A proline, the amino acid whose side chain loops back onto its own backbone, sits in a helical stretch of this target, with leucines, histidines and glutamates following it. The protein is a transcription elongation factor GreA/GreB C-terminal domain-containing protein from Halieaceae, and the binder is a nanobody. Every structure and binding outcome here is computed, not measured.

The target, possibly a single domain: MYYHSKLQNKSLLAGTQIYNQPHLLASTLHQLERLAEQQHVLKKQTPQAGPGSVVDLLDLEDQSKSRFVLVMPRDADPERRKISVLSPLGSNLLGLKKGDTSRINVGGRSLMFQIQDVYPL

The starting nanobody: QVQLQESGGGLVQAGGSLRLSCAASGRTLSDYVMGWFRQAPGTEREFVAAISGKRGSTYYADSVKGRFTISIDKAKNTVYLQMNSLKPEDTAVYYCAALRSSSPTEFEEYWGQGTQVTVSS

Modelled complex:
Amino acid sequence: MYYHSKLQNKSLLAGTQIYNQPHLLASTLHQLERLAEQQHVLKKQTPQAGPGSVVDLLDLEDQSKSRFVLVMPRDADPERRKISVLSPLGSNLLGLKKGDTSRINVGGRSLMFQIQDVYPL
Amino acid sequence: QVQLQESGGGLVQAGGSLRLSCAASGRTLSDYVMGWFRQAPGTEREFVAAISGKRGSTYYADSVKGRFTISIDKAKNTVYLQMNSLKPEDTAVYYCAALRSSSPTEFEEYWGQGTQVTVSS
Repeated sequence: MYYHSKLQNKSLLAGTQIYNQPHLLASTLHQLERLAEQQHVLKKQTPQAGPGSVVDLLDLEDQSKSRFVLVMPRDADPERRKISVLSPLGSNLLGLKKGDTSRINVGGRSLMFQIQDVYPL
Repeated sequence: QVQLQESGGGLVQAGGSLRLSCAASGRTLSDYVMGWFRQAPGTEREFVAAISGKRGSTYYADSVKGRFTISIDKAKNTVYLQMNSLKPEDTAVYYCAALRSSSPTEFEEYWGQGTQVTVSS
């Protein structure tokens, strides 16, 4: 069985709802800045998802696996699985590590994922 | 406290250009996400552009990409929005915002009074 809703995929991978929520916009952009600073200082920590990360996800509902590349908005190409850090999925992934689970509620759907791996492109 | 004052709005013919300015006082902009938002009568406020005061990264709504440019002059503590190729649908009151999220419960949000932009056909 396939997940086939292009509208739901488009909302999850390319949605811009975070932009119209000033609190979420600011917190996400500040988290991006903290992650960039921490890459120079963190010596013994597991890689965290951020711009330039390849992230392997396990859908906890159907056990399917997906690979995404997190990118800055100007480089987004959801059809090639390059998702913006400001998309609903991309912003939810920021800062997560291998083994973390997360839940995304978009368009009345609740999707759960586990991070299988995070590594540089 | 941050005080924001917009200027540069006015009446312009379609295809024309305007440059909006947002002068900030009270604090430097380096820790803030600076944004432009707009609201036309009978609509909700919508995101236009943002720039990180710290890193200078820029973000745009799809409707303005390639036409609008946000920039910051840290020495003048001022944010600009260069608006080119203006369309009647760009008609709105434009608001400058200074946004900072220091924790899940500490969010700072400062807004200017707005400047009217009217694009005639």

Numbering is sequential along each chain rather than following an antibody scheme. Initially, the binder's CDR3 loop meets the target from Pro22 to His30, CDR1 reaches its Leu29, and CDR2 faces its Glu33 and Glu37. Framework residues lie against its Tyr19, Pro22 and Leu25. Each candidate is made from the current lead and compared with it.

The first candidate, p.Arg100Ile/p.Glu109Gln, is predicted to bind worse. Both mutations are in CDR3. Before and after, position 100 only grazes the target's Ala26 and His30, and position 109 its Pro22. The binder's Phe107 loses contact with that proline, so the pair may disturb the loop indirectly.

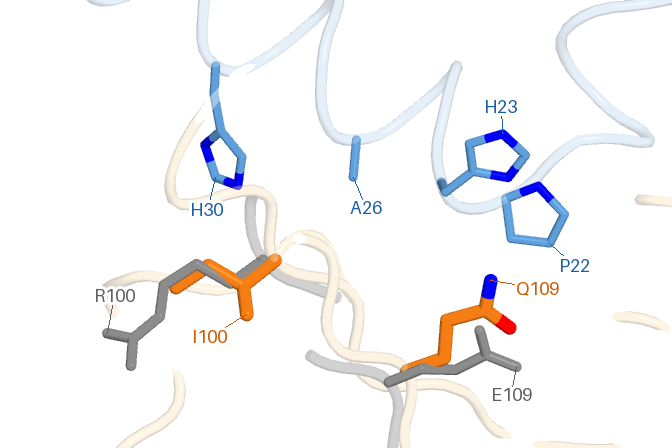
The p.Arg100Ile/p.Glu109Gln site, with old side chains gray, new ones orange, and target Pro22, His23, Ala26 and His30 blue. Only one of the repeated predictions is pictured each time, with dashes for its possible hydrogen bonds; the discussion ignores those that don't recur across predictions.

In CDR1, p.Val33Tyr is predicted to be damaging. Valine rests on the target's Leu29. Tyrosine also reaches its His30 and Glu33, hydrogen bonding to Glu33 and to the backbone of Leu29 and His30. These richer contacts do not explain the setback.

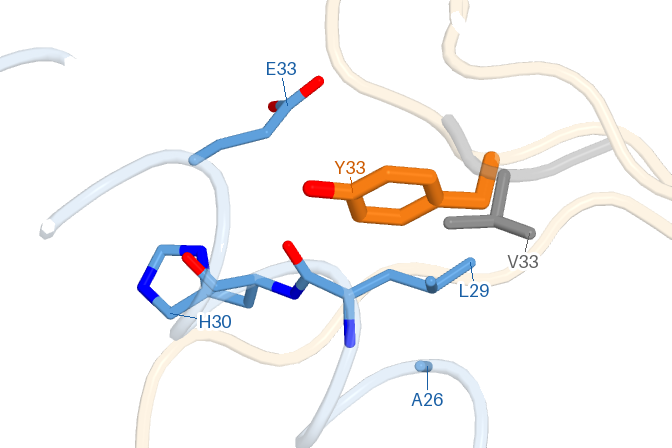
Mutation p.Val33Tyr beside target Ala26, Leu29, His30 and Glu33.

Also in CDR1, p.Asp31Phe is predicted to be tolerated. Aspartate and phenylalanine both merely skim the target's His30, so the ring probably has little to bury itself against. The starting design remains the current lead.

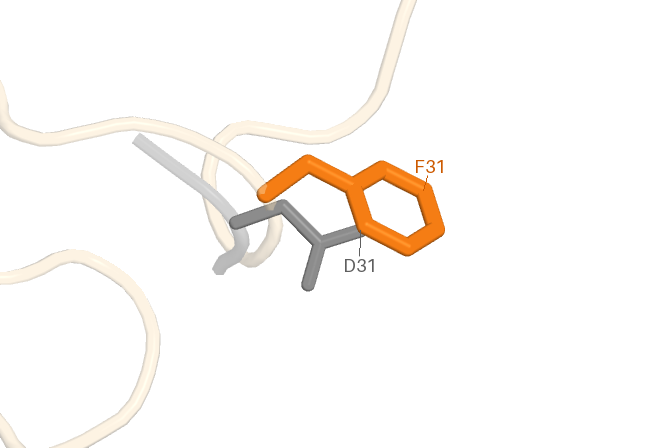
Mutation p.Asp31Phe, with no target residue near enough to draw.

Predicted binding holds steady with p.Ser52Gly in CDR2. Glycine gives up serine's hydrogen bond to the target's Glu33, and the binder's Arg55 stops leaning on that glutamate. Both contacts appear dispensable here.

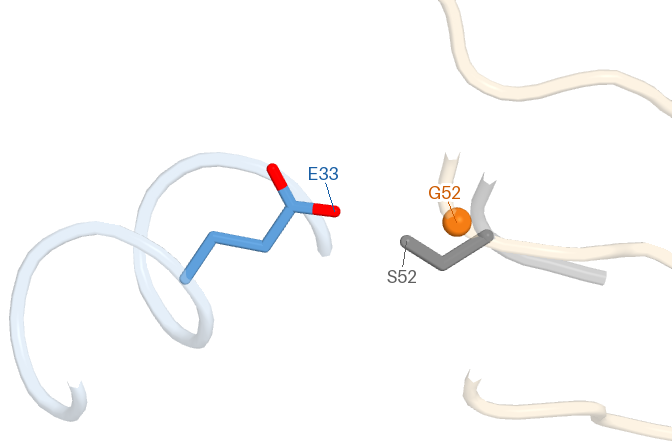
Mutation p.Ser52Gly beside target Glu33.

The CDR3 mutation p.Phe107Tyr is predicted to be advantageous and becomes the current lead. The ring still lies against the target's Pro22 and His23, while the added hydroxyl hydrogen bonds to the His23 backbone. Gaining a polar anchor without sacrificing packing is the likely benefit.

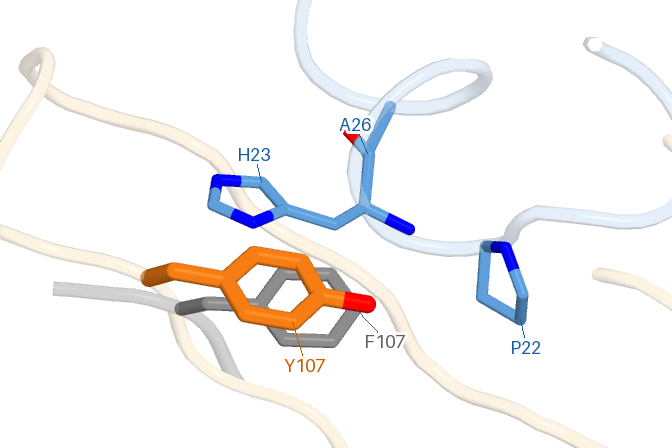
Mutation p.Phe107Tyr beside target Pro22, His23 and Ala26.

With p.Glu109Pro in CDR3, the nanobody is predicted to bind worse. Proline presses on the target's Pro22 where glutamate only brushed it, but the pose shifts. The binder's Leu99 slides from target Pro22 to Ala26, and its Phe47 swaps a backbone hydrogen bond with target Asn20 for one with Tyr19. A stiffer loop may fit less well overall.

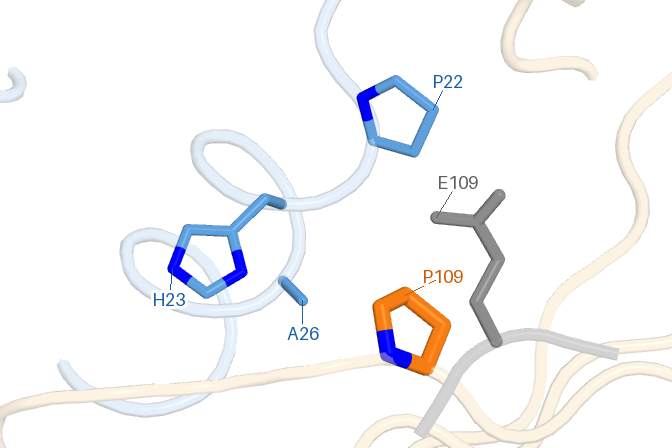
Mutation p.Glu109Pro beside target Pro22, His23 and Ala26.

Next, p.Val33Tyr/p.Ser103Asp is predicted to bind better, and both mutations are carried forward. Tyr33 again extends valine's reach from the target's Leu29 to His30 and Glu33, with the same hydrogen bonds. Position 103 in CDR3 makes no lasting contact as either residue. In the framework, Phe37 now meets target Asn20 and Leu25, and Phe47 meets target Thr16. Since Tyr33 alone was unfavorable, its value seems to depend on Asp103, Tyr107 or both.

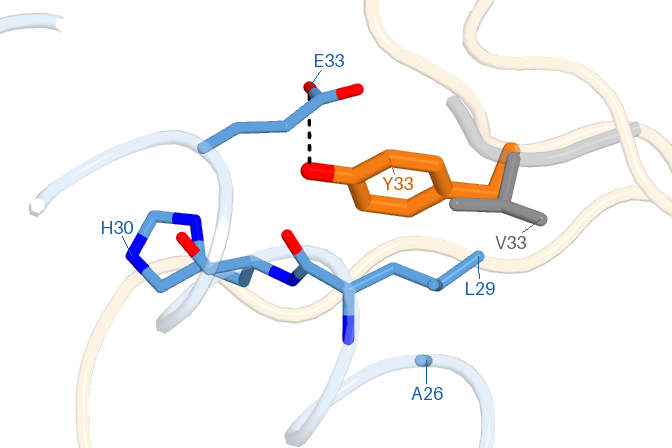
Mutation p.Val33Tyr beside target Ala26, Leu29, His30 and Glu33.

In CDR2, p.Tyr59Asp is predicted to be severely damaging. Tyrosine covers the target's Leu29, Leu32 and Leu86, whereas with aspartate the complex cannot be modelled reliably. A short, charged side chain is probably a poor partner for this greasy patch.

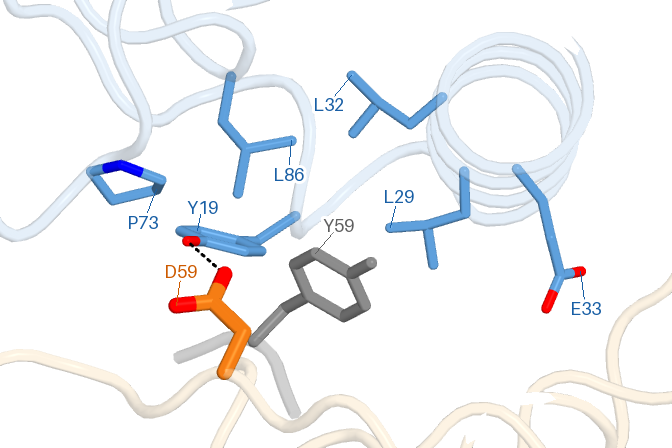
Mutation p.Tyr59Asp near target Tyr19, Leu29, Leu32 and Leu86.

The pair p.Ser57Thr/p.Ser102Ala is predicted to be tolerated, and the current lead stays. In CDR2, threonine grazes the target's Glu33 just as serine does. In CDR3, position 102 goes from a backbone hydrogen bond with target His30 to a faint touch, apparently at little cost.

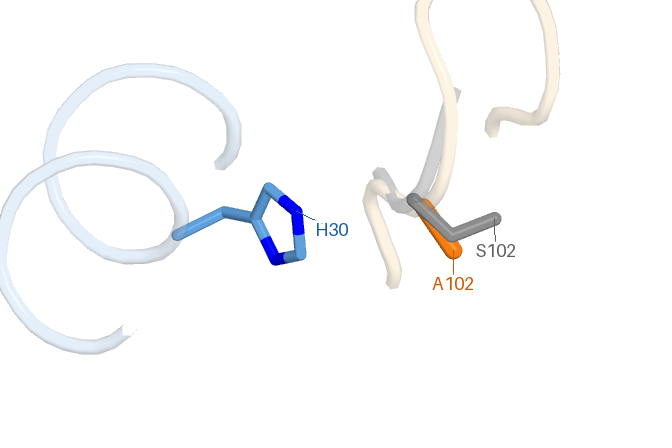
Mutation p.Ser102Ala beside target His30.

Reverting both tyrosines with p.Tyr33Val/p.Tyr107Phe is predicted to be damaging. Valine retains only the contact with target Leu29, phenylalanine cannot hydrogen bond to the target's His23 backbone, and the recently gained framework contacts disappear. Asp103 without the tyrosines does not sustain the predicted gain.

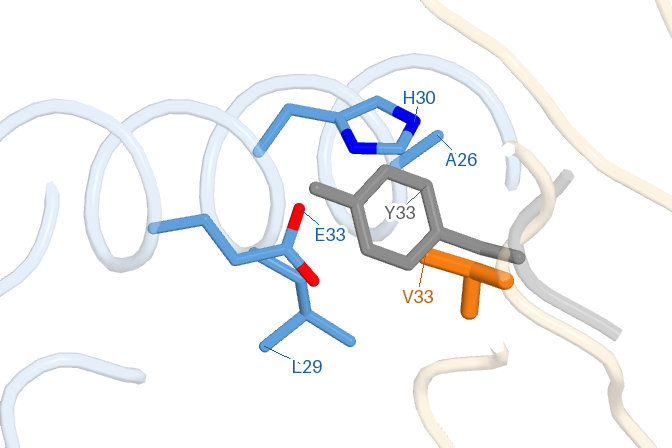
Mutation p.Tyr33Val beside target Ala26, Leu29, His30 and Glu33.

For p.Ser57Arg in CDR2, the prediction is essentially unchanged. Where serine skims the target's Glu33, arginine stretches to its Met72, and the binder's Arg55 gains a salt bridge with target Glu37. These additions may be too exposed to matter, and the mutation is not kept.

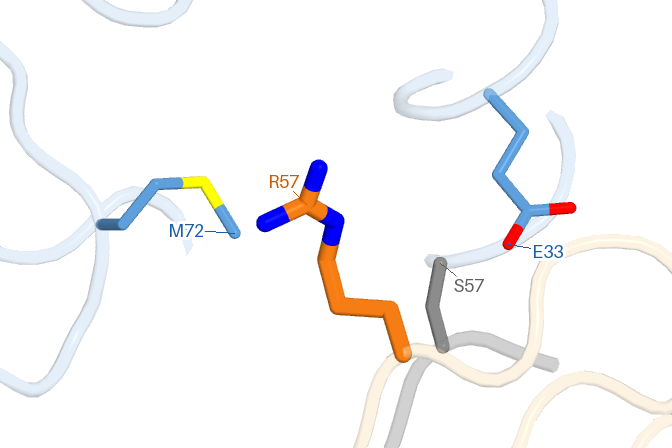
Mutation p.Ser57Arg beside target Glu33 and Met72.

Combining p.Ser52Leu/p.Leu99Ile gives a candidate predicted to bind far worse. In the current lead, Ser52 hydrogen bonds to target Glu33, and CDR3's Leu99 nestles against target Pro22 and Ala26. The candidate has no dependable pose. A greasy side chain beside the glutamate or altered branching at 99 could be responsible.

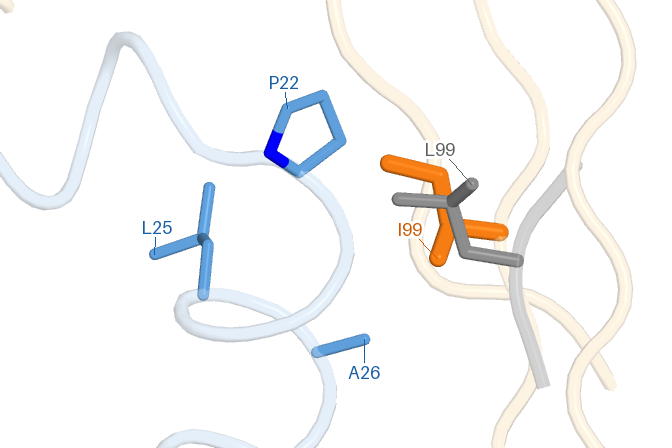
Mutation p.Leu99Ile near target Pro22, Leu25 and Ala26.

A large loss of binding is predicted for p.Tyr33Thr/p.Glu109Arg. Threonine is too short to copy tyrosine's span across target Leu29, His30 and Glu33, while arginine reverses the charge of a residue now resting on target Pro22. No trustworthy pose emerges, and either mutation could be the cause.

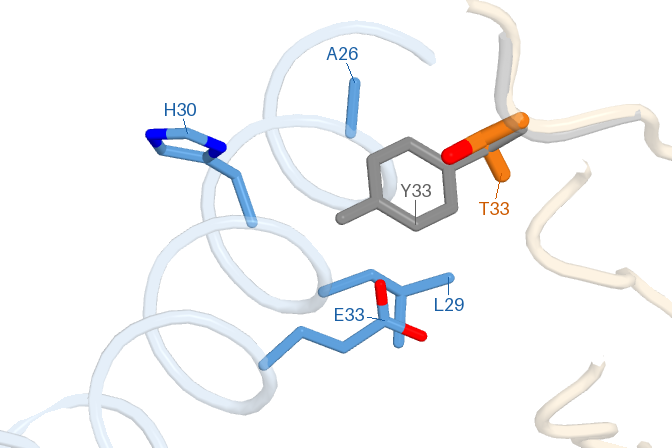
Mutation p.Tyr33Thr, laid onto the earlier design's pose, near target Ala26, Leu29, His30 and Glu33.

Back in CDR2, p.Arg55Gly is predicted to be tolerated, leaving the current lead in place. Arginine lies along the target's Glu33, which glycine hardly reaches, and the binder's Ala50 picks up target Leu25. The arginine appears optional despite its acidic surroundings.

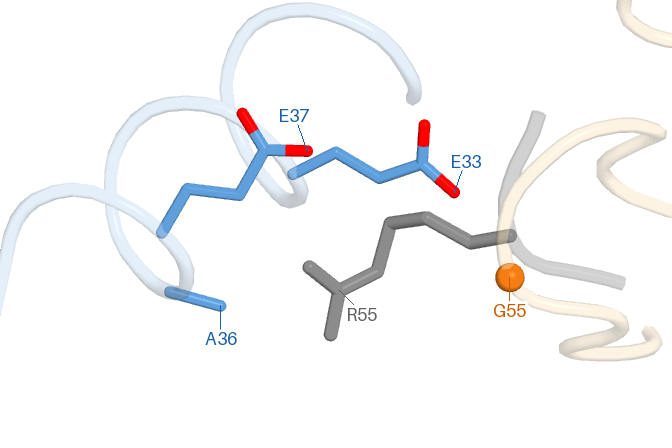
Mutation p.Arg55Gly beside target Glu33, Ala36 and Glu37.

The candidate p.Tyr33Ser/p.Leu99Val is predicted to bind much worse. Serine reduces tyrosine's broad contact to a brush with target Leu29, and valine keeps target Ala26 but loses Pro22. The binder's Ser101 and Tyr107 also lose their hydrogen bonds to target His30 and His23. Shrinking both side chains plausibly loosens the whole grip on the helix.

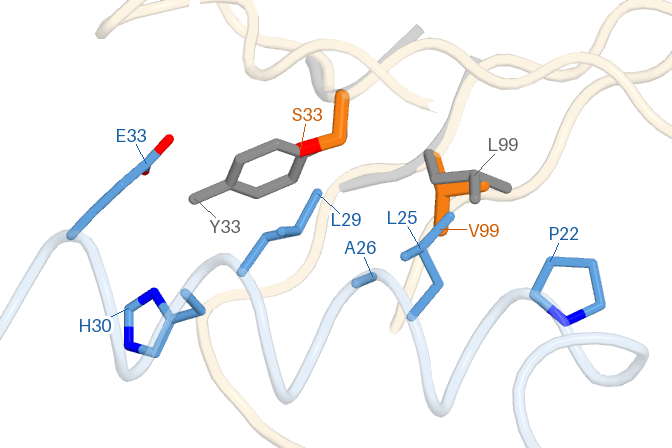
Mutations p.Tyr33Ser/p.Leu99Val beside target Pro22, Ala26, Leu29 and Glu33.

Together, p.Ser52Asn/p.Tyr107Phe are predicted to be damaging. Asparagine preserves serine's hydrogen bond to target Glu33, but phenylalanine drops the one to the target's His23 backbone. Nearby, the salt bridge to target Glu37 passes from the binder's Lys54 to Arg55. The missing hydroxyl is a plausible cause, though it is not isolated.

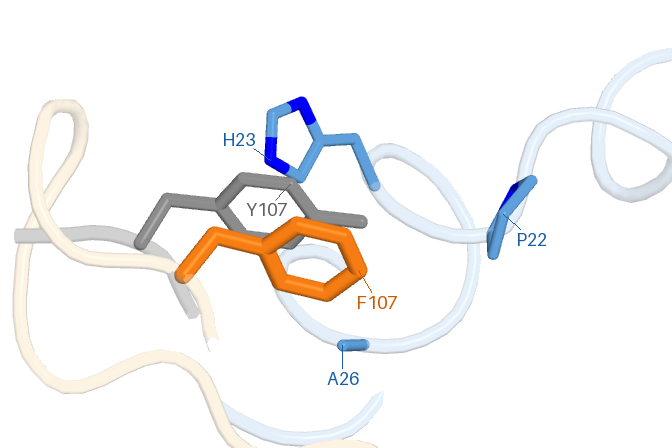
Mutation p.Tyr107Phe beside target Pro22, His23 and Ala26.

Weaker binding is also predicted for p.Ser52Gly/p.Tyr107Phe. Position 52 loses touch with target Glu33, position 107 again loses its hydrogen bond, and the binder's Tyr33 no longer hydrogen bonds to target His30 or Glu33. Glycine at 52 was tolerated in the starting design, so suspicion falls mainly on the phenylalanine.

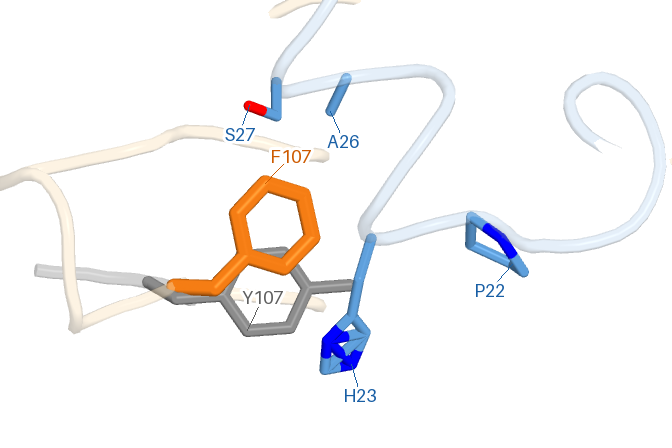
Mutation p.Tyr107Phe beside target Pro22, His23, Ala26 and Ser27.

In CDR2, p.Ser52Glu is predicted to be advantageous and becomes the current lead. It replaces a hydrogen bond to the target's Glu33 with a nearby like charge, which would ordinarily repel. Meanwhile, the binder's Tyr33 gives up its hydrogen bonds to the target backbone and gains contact with target Ala26, and its Ala50 and Leu99 close on target Leu25. Better nonpolar packing may outweigh the repulsion, but the contacts do not settle the matter.

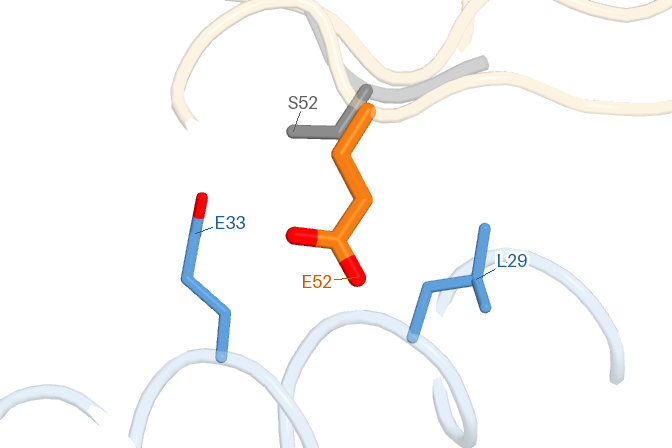
Mutation p.Ser52Glu beside target Leu29 and Glu33.

That candidate is the best overall. It carries p.Val33Tyr/p.Ser52Glu/p.Ser103Asp/p.Phe107Tyr, has a confidently modelled interface, and is predicted to bind far better than the starting nanobody.

Its sequence: QVQLQESGGGLVQAGGSLRLSCAASGRTLSDYYMGWFRQAPGTEREFVAAIEGKRGSTYYADSVKGRFTISIDKAKNTVYLQMNSLKPEDTAVYYCAALRSSDPTEYEEYWGQGTQVTVSS

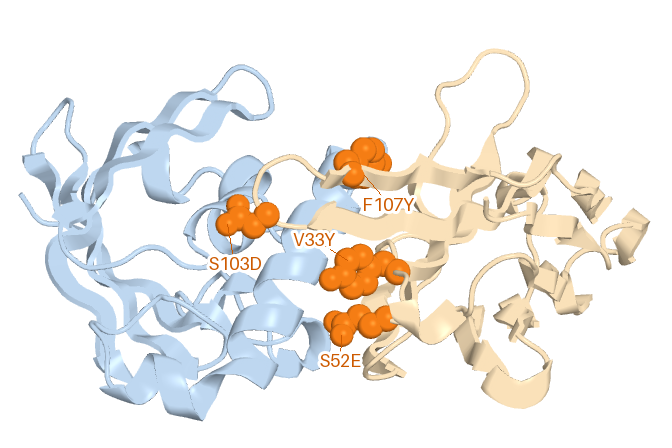
The final complex, with the target pale blue, the binder pale orange, and side chains that differ from the start as orange spheres.

The predictions favor a binder that covers the target's nonpolar helical face and adds well-placed hydroxyls. That means tyrosine at binder position 107 to hydrogen bond to the target's His23 backbone, and a large ring like Tyr59 over the target's leucines. Tyrosine at 33 spans target Ala26 to Glu33, although it is favored only alongside other mutations. The binder's Leu99, Phe37, Phe47 and Trp111 supply hydrophobic cover around target Pro22 and Leu25, and its Lys54 pairs with target Glu37.

Glutamate is favored at binder position 52 despite the neighboring acid, while 31, 55, 57 and 102 accept the substitutions tried. The predictions argue against aspartate at 59, proline at 109 and removing the hydroxyl at 107. They also caution against shrinking 33 or replacing Leu99 or Glu109, though most of that evidence comes from paired mutations.